Student: The target is hemerythrin from Alphaproteobacteria. What chemical problem does its site pose?

Tutor: It mixes greasy side chains with charged groups and exposed backbone, spread over helix, strands and loops. A binder has to cover the hydrophobic parts without stranding polar groups away from water or a partner.

Student: The target sequence is: MNEQAIAPGERVVDVRIIDPGVRHTIIQQLFSHLRDGQTLQLVVDHNPRRLKLLLEAGSGGRFSWDDLESGPDVWRVRIGRGGRA

The starting minibinder, of 92 residues, is: EYEFTEVGDALVMVLPFEPPEDDSEGLALIIYNKKTKKIQAYAQKADPNGNVYVRKKGKFEASFDKNDPDVIIVKEIDKDGTETFTFRRKKQ

Backbone model:
């Protein structure tokens, strides 16, 4: 039941193609559009620790963060909201 | 109804993702710069390896609603017609 196949529809955003001045806002808006059980992948060119702290503080509850690739050139993370820890 | 967030000279419009049942394409993100009037649009397919990418198809026009300054209207124009998207300023 919980194996709903959303992987074909998971949003994968390479933040490096987006104007630096709007990246933070775009990420926050993408996160705010996540429904329970949905995930988002972000690809970035620097360690996203500050981003993790910001999203965690603003989540109001459960939030998931899976490091899929950890530098030194590229970081990829899977982010979720709602019922997963 | 869609929303936009303003940061500096840019309006950021993120569209909700509803994965289609085929490999169709939908708009994911639109950025409008009020100063330069430049529009950058990004699209996405339902694809496990698919990324958000620059949408090169069509022409985009944007204008604030003449009767409501909190509403921006974005039009995508191509050979088959015009598609209109309406975004309301997100209150913060």
């Amino acid at each position: 039941m919980n194996e709903q196949a959303i992987a074909p529809g998971e949003r994968v955003v390479d933040v490096r193609i987006i104007d630096p001045g709007v990246r933070h806002t775009i990420i926050q808006q993408l996160f705010s559009h996540l429904r329970d059980g949905q995930t988002l992948q972000l690809v970035v060119d620097h360690n996203p620790r500050r981003l993790k702290l910001l999203l965690e503080a603003g989540s109001g509850g459960r939030f998931s963060w899976d490091d899929l690739e950890s530098g030194p050139d590229v970081w990829r993370v899977r982010i979720g909201r709602g019922g997963r820890a | 109804e869609y929303e936009f967030t303003e940061v500096g000279d840019a309006l950021v419009m993120v569209l909700p993702f509803e994965p289609p049942e085929d490999d169709s394409e939908g708009l994911a993100l639109i950025i409008y710069n009020k100063k330069t009037k430049k529009i950058q649009a990004y699209a996405q397919k339902a694809d496990p390896n698919g990324n958000v990418y620059v949408r090169k198809k069509g022409k985009f026009e944007a204008s604030f609603d003449k009767n409501d300054p909190d509403v921006i209207i974005v039009k995508e124009i191509d050979k088959d017609g015009t598609e209109t998207f309406t975004f309301r300023r997100k209150k913060q």

How is each design judged?

Tutor: Against the reference, meaning the best design so far, whose sequence it mutates. All structures and effects on binding are computed predictions, not measurements.

Student: Do A10L, E25Q, A43P and N51D help or hurt?

Tutor: They hurt predicted binding badly. None of the original residues grips the target, and the design has no reliable pose to inspect. Proline removes a backbone NH that strands use for pairing, so A43P may damage the binder's fourth strand, though it isn't isolated here.

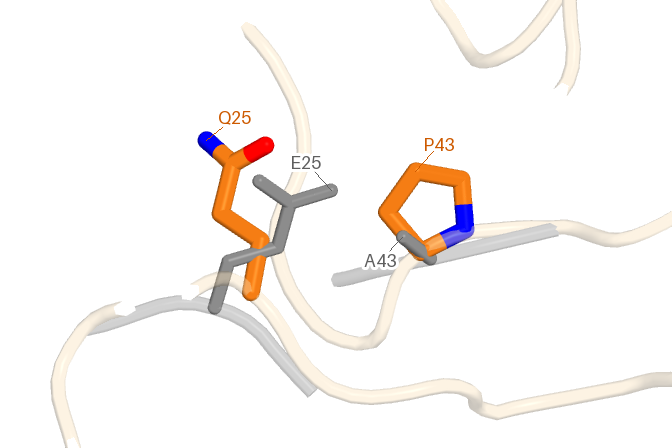
E25Q and A43P overlaid on the reference pose, with old side chains gray and new ones orange; target residues, blue in other close-ups, are too distant to appear. Each close-up shows one of several predicted models, with close polar atoms joined by dashes; the text goes by what most predictions agree on, which may be fewer bonds.

Student: Does binding survive Q44R and D47E intact?

Tutor: No, it is predicted to weaken. Binder Q44, on strand four, hydrogen-bonds to target R11 and the backbone of target E10, while binder D47 has no steady partner. The new pose is uncertain, but an arginine beside target R11 could bring like charges together.

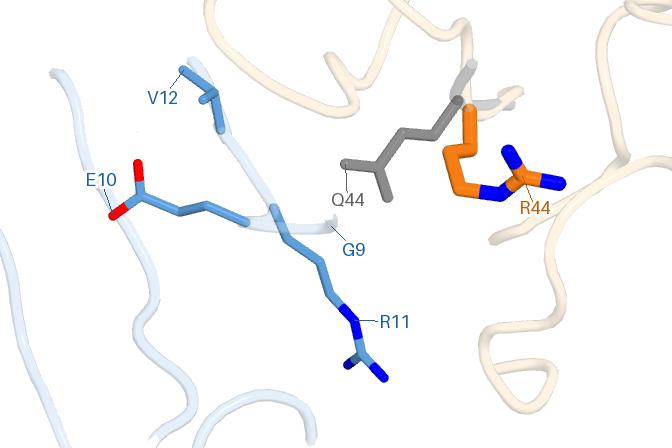
Q44R with target G9, E10, R11 and V12.

Student: Do A43P and R55P reduce affinity for the target?

Tutor: Yes, predicted affinity falls sharply. Neither original residue has a lasting target contact, and no dependable pose emerges, so contacts don't explain it. A43P appears in another large loss, which suggests strain in the binder's fold.

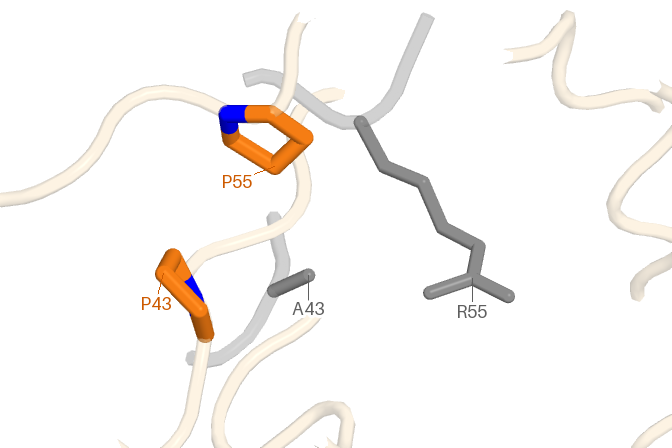
A43P and R55P, with no target residue near enough to draw.

Student: Do P16L and E25Q compromise binding relative to the reference?

Tutor: No, they bring a large predicted improvement, and this becomes the reference. On strand two, binder P16 only grazes target R11, whereas L16 rests against target R11 and H33. Binder loop residue 25, previously unengaged, now meets target G9 and R11. Leucine plausibly covers arginine's hydrocarbon stem and histidine's ring, but I can't divide the credit between the mutations.

The pose also shifts. Backbone hydrogen bonds to target R11 now come from binder F17 and G26 instead of L15, and binder Q44 moves to target D14.

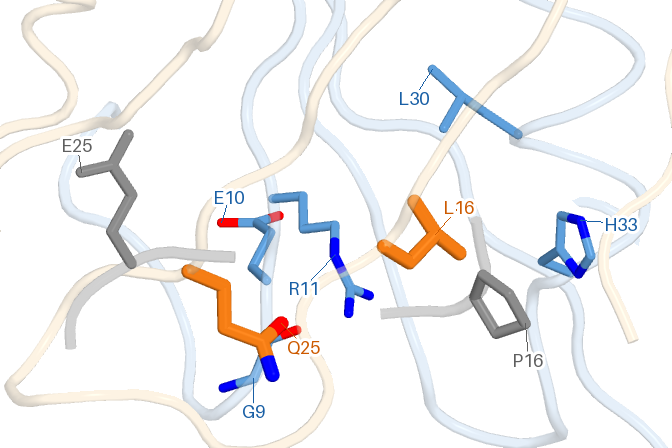
P16L and E25Q with target G9, E10, R11, L30 and H33.

Student: Do L16V and Q44E help or hurt?

Tutor: They hurt greatly, in the prediction. The shorter binder V16 keeps target H33 but loses target R11. Binder E44 forms a salt bridge with that arginine, giving up the hydrogen bond to target D14's backbone. The pose shifts, and contacts with target V22, Q29 and L30 drop away. A new charge pair apparently can't repay those losses.

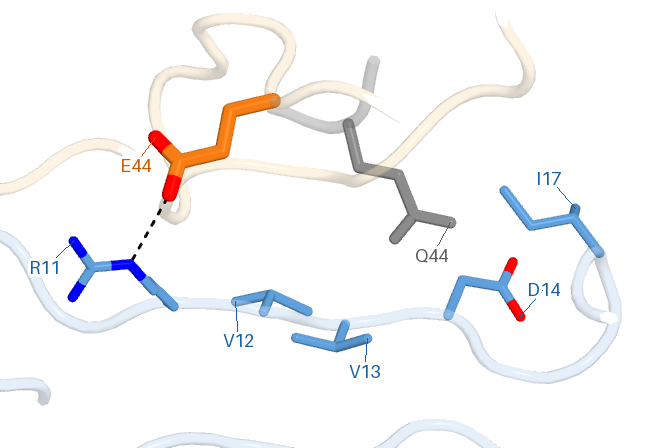
Q44E with target R11, V12, V13, D14 and I17.

Student: Does binding survive V7L, V12H, Q44Y and N49V intact?

Tutor: No, modelled binding is far weaker. In the reference, binder V7 and V12 sit against target V22 and T25, with the latter valine also reaching target I26. Polar histidine may suit that patch poorly, and tyrosine may disrupt binder Q44's hydrogen bond. Without a trustworthy pose, both remain guesses.

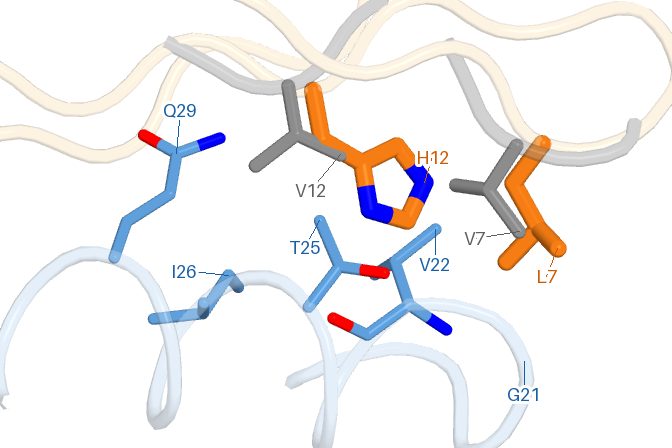
V12H and V7L overlaid on the reference pose, near target V22, T25, I26 and Q29.

Student: Do E1Q, V54N, F64L and D80K reduce affinity?

Tutor: No, they raise predicted affinity, and all four pass into the new reference. Their own contacts hardly explain it: binder Q1 brushes target H33, binder N54 touches target I17 less than valine does, and the other two have no steady target partner.

The benefit may be indirect. Binder E18 gains a salt bridge to target R11, binder L27 meets target V13, and binder V14 gains a backbone hydrogen bond to target Q29.

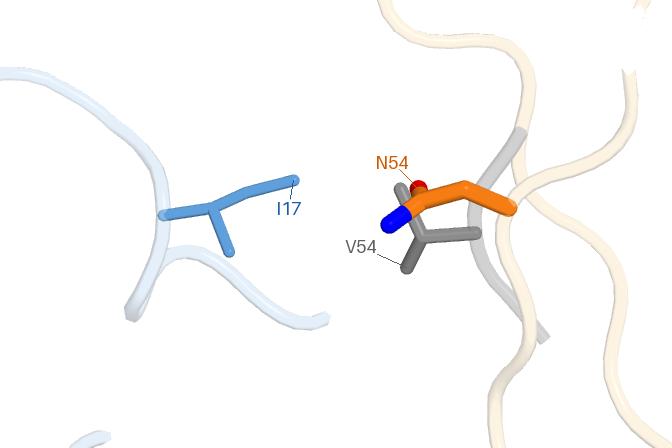
V54N beside target I17.

Student: Do L16I, E18Q, Q44Y and P48L compromise binding?

Tutor: Yes, the predicted loss is severe. Each alters an engaged binder residue: L16 lies against target R11 and H33, E18 pairs with target R11, Q44 bonds to target D14, and P48 shares a backbone hydrogen bond with target I6. E18Q removes the salt bridge's negative charge, but with no reliable pose I can't single out a cause.

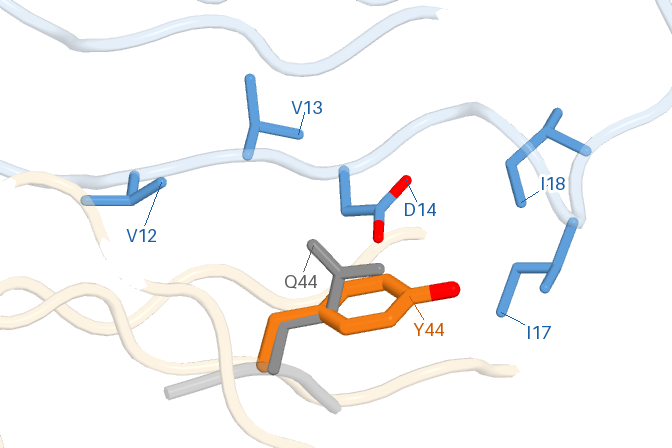
Q44Y overlaid on the reference pose, near target V13, D14, I17 and I18.

Student: Do L16P, F17D, S24E and L29F help or hurt?

Tutor: They hurt computed binding a great deal. Restoring proline gives up binder L16's packing, binder D17 lacks the backbone bond to target R11, and binder E18's salt bridge disappears. Binder F29 keeps leucine's partners, target V13, I18 and I26, so the likelier trouble is the loosened hold around target R11.

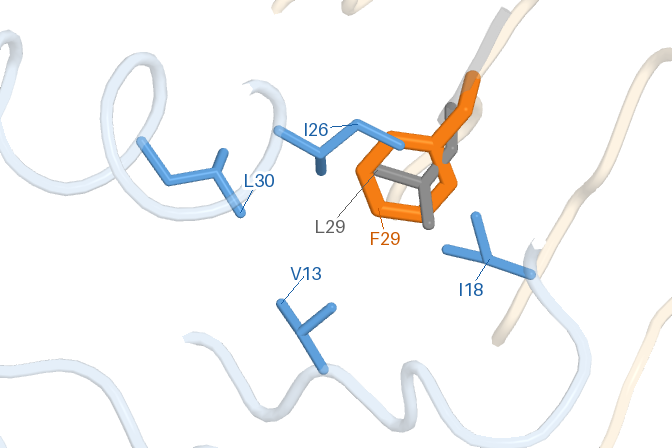
L29F with target V13, I18, I26 and L30.

Student: Does binding survive D23P and Y32F intact?

Tutor: Yes, it is predicted to be about the same, and the reference stays. Binder residue 23 goes from no steady contact to skimming the target loop around G9, while binder residue 32 is unengaged either way. This binder loop seems able to accommodate proline.

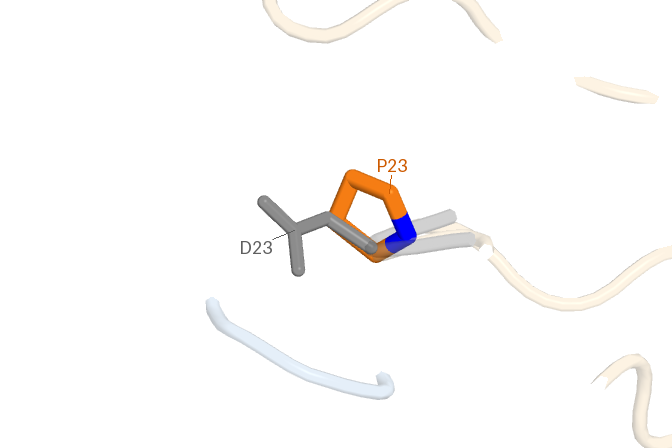
D23P, with no target residue near enough to draw.

Student: Do A10K and I72V reduce affinity?

Tutor: No, they raise it in the prediction, giving a new reference. Binder A10, on strand two, only brushes target V22, while K10 reaches target D19 to form a salt bridge. Binder V7 and I31 also settle against target V22. Binder residue 72 has no steady target contact before or after, so lysine is the tempting explanation, though it isn't tested alone.

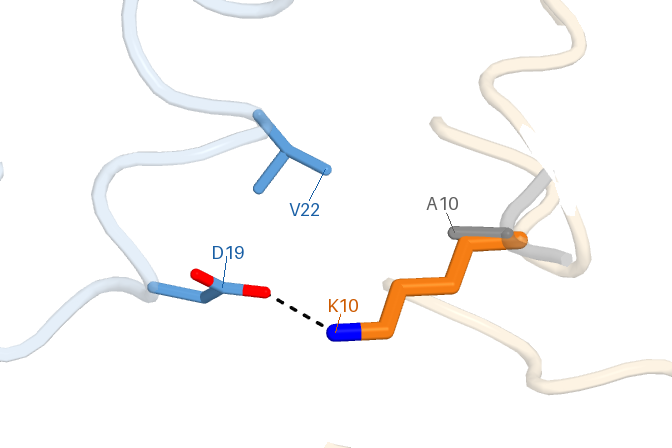
A10K with target D19 and V22.

Student: Do V12L and G50Y compromise binding relative to that reference?

Tutor: Yes, heavily, as modelled. Binder L12 keeps target T25 and I26 but loses target V22. On strand five, binder Y50 loses glycine's backbone hydrogen bond to target R76. Packing against target V13 and L30 goes too, suggesting that added bulk keeps the binder from seating closely.

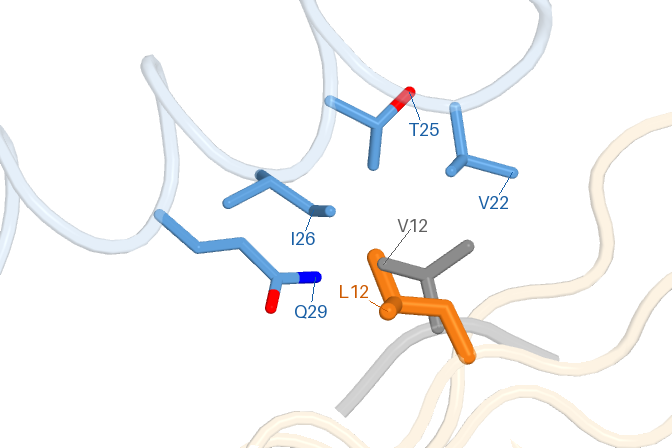
V12L with target V22, T25, I26 and Q29.

Student: Do D47V and G50W help or hurt?

Tutor: They hurt, with a large predicted drop. Binder residue 47 grazes target I6 either way, but binder W50 loses the bond to target R76, and the same packing on target V13 and L30 vanishes. A new hydrogen bond from binder Y42 to target I17's backbone doesn't compensate. The repeated pattern implicates binder position 50, where glycine's small size or backbone freedom may matter.

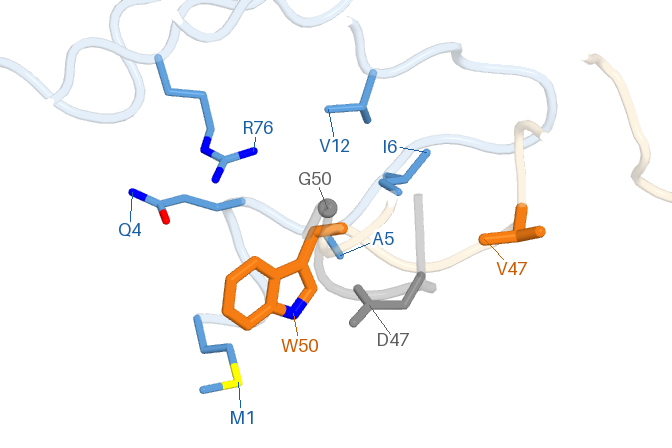
G50W and D47V with target Q4, I6, V12 and R76.

Student: Does binding survive K10V and P48I intact?

Tutor: Yes, predicted binding is roughly unchanged, so the reference stands. In its loop, binder I48 keeps the backbone bond with target I6 and adds packing against target Q4. Binder V10 gives up the salt bridge to target D19. Either that bridge is worth little or the new packing offsets its loss.

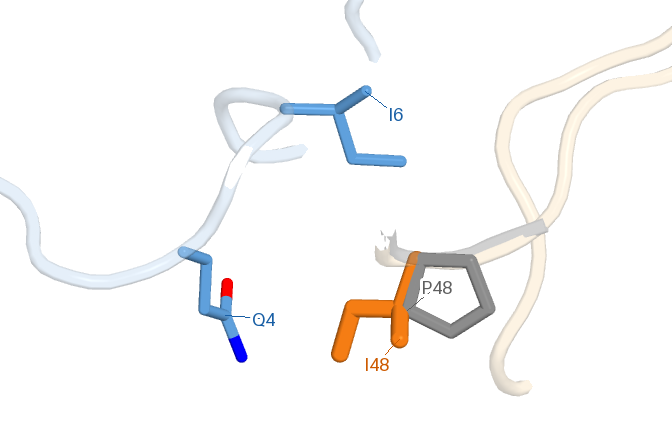
P48I with target Q4 and I6.

Student: Do E3L, D47W, N49T and G50D reduce affinity?

Tutor: Yes, expected affinity falls steeply. Binder E3, D47 and N49 touch the target only lightly, whereas binder G50 bonds to target R76. No pose is convincing, but the result fits the other losses that accompany replacing this glycine.

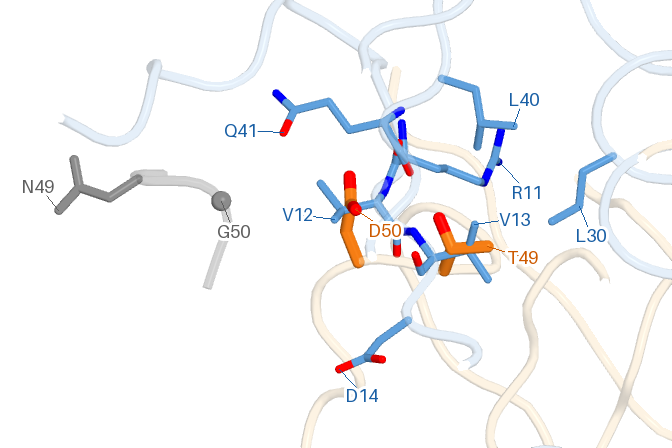
G50D and N49T overlaid on the reference pose, with target residues including R11, V12, V13 and D14.

Student: Do A46P and P48D compromise binding?

Tutor: Yes, they are predicted to weaken it. On strand four, binder P46 keeps alanine's contact with target V12 and adds target I6. Binder D48, however, loses the backbone bond with target I6. Proline and isoleucine both support that bond, so position 48 may prefer a nonpolar residue, or A46P may bend the nearby backbone.

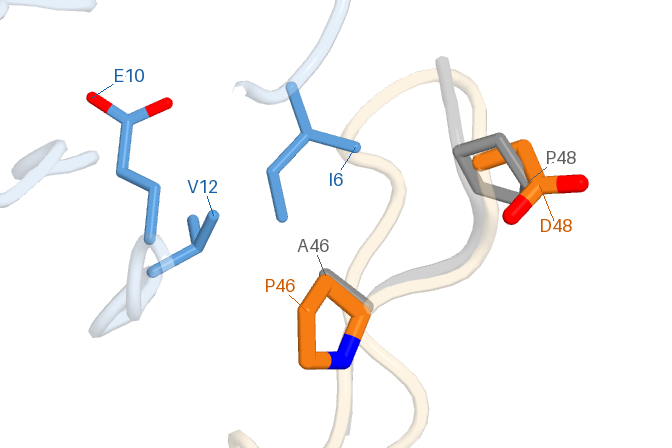
P48D and A46P with target I6, E10 and V12.

Student: Which design comes out best overall?

Tutor: The one carrying P16L, E25Q, E1Q, V54N, F64L, D80K, A10K and I72V. Its predicted binding is far better than the start's, and its interface is modelled with confidence.

Its sequence is: QYEFTEVGDKLVMVLLFEPPEDDSQGLALIIYNKKTKKIQAYAQKADPNGNVYNRKKGKFEASLDKNDPDVVIVKEIDKKGTETFTFRRKKQ

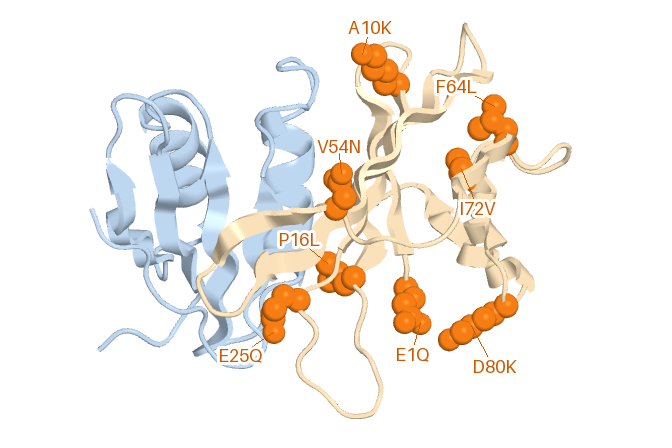
The final complex, with the target pale blue, the binder pale orange and side chains that differ from the start as orange spheres.

Student: So what does this target want from a binder?

Tutor: The predictions favor a closely fitting hydrophobic face. Binder V7, V12 and V14 cover target V22, T25, I26, Q29 and L30 between them, while binder L27, L29, I31 and Y42 extend the cover across target V13, I17, I18 and V22.

They also favor surrounding target R11, with leucine at binder position 16 for packing, glutamate at 18 for charge, and backbone hydrogen bonds from binder F17 and G26. Neutral polar side chains supply further bonds: binder T5 to target Q29, and binder Q25 and Q44 to the backbones of target E10 and D14. Glycine at binder position 50 bonds to target R76, and proline or isoleucine at binder position 48 bonds to target I6. The lysine facing target D19 appears replaceable.

Because the mutations come in groups, the cautions are inferences. The predictions disfavor proline at binder position 43, larger residues at 12, and replacing binder L16, Q44 or G50, even when a new contact appears in exchange.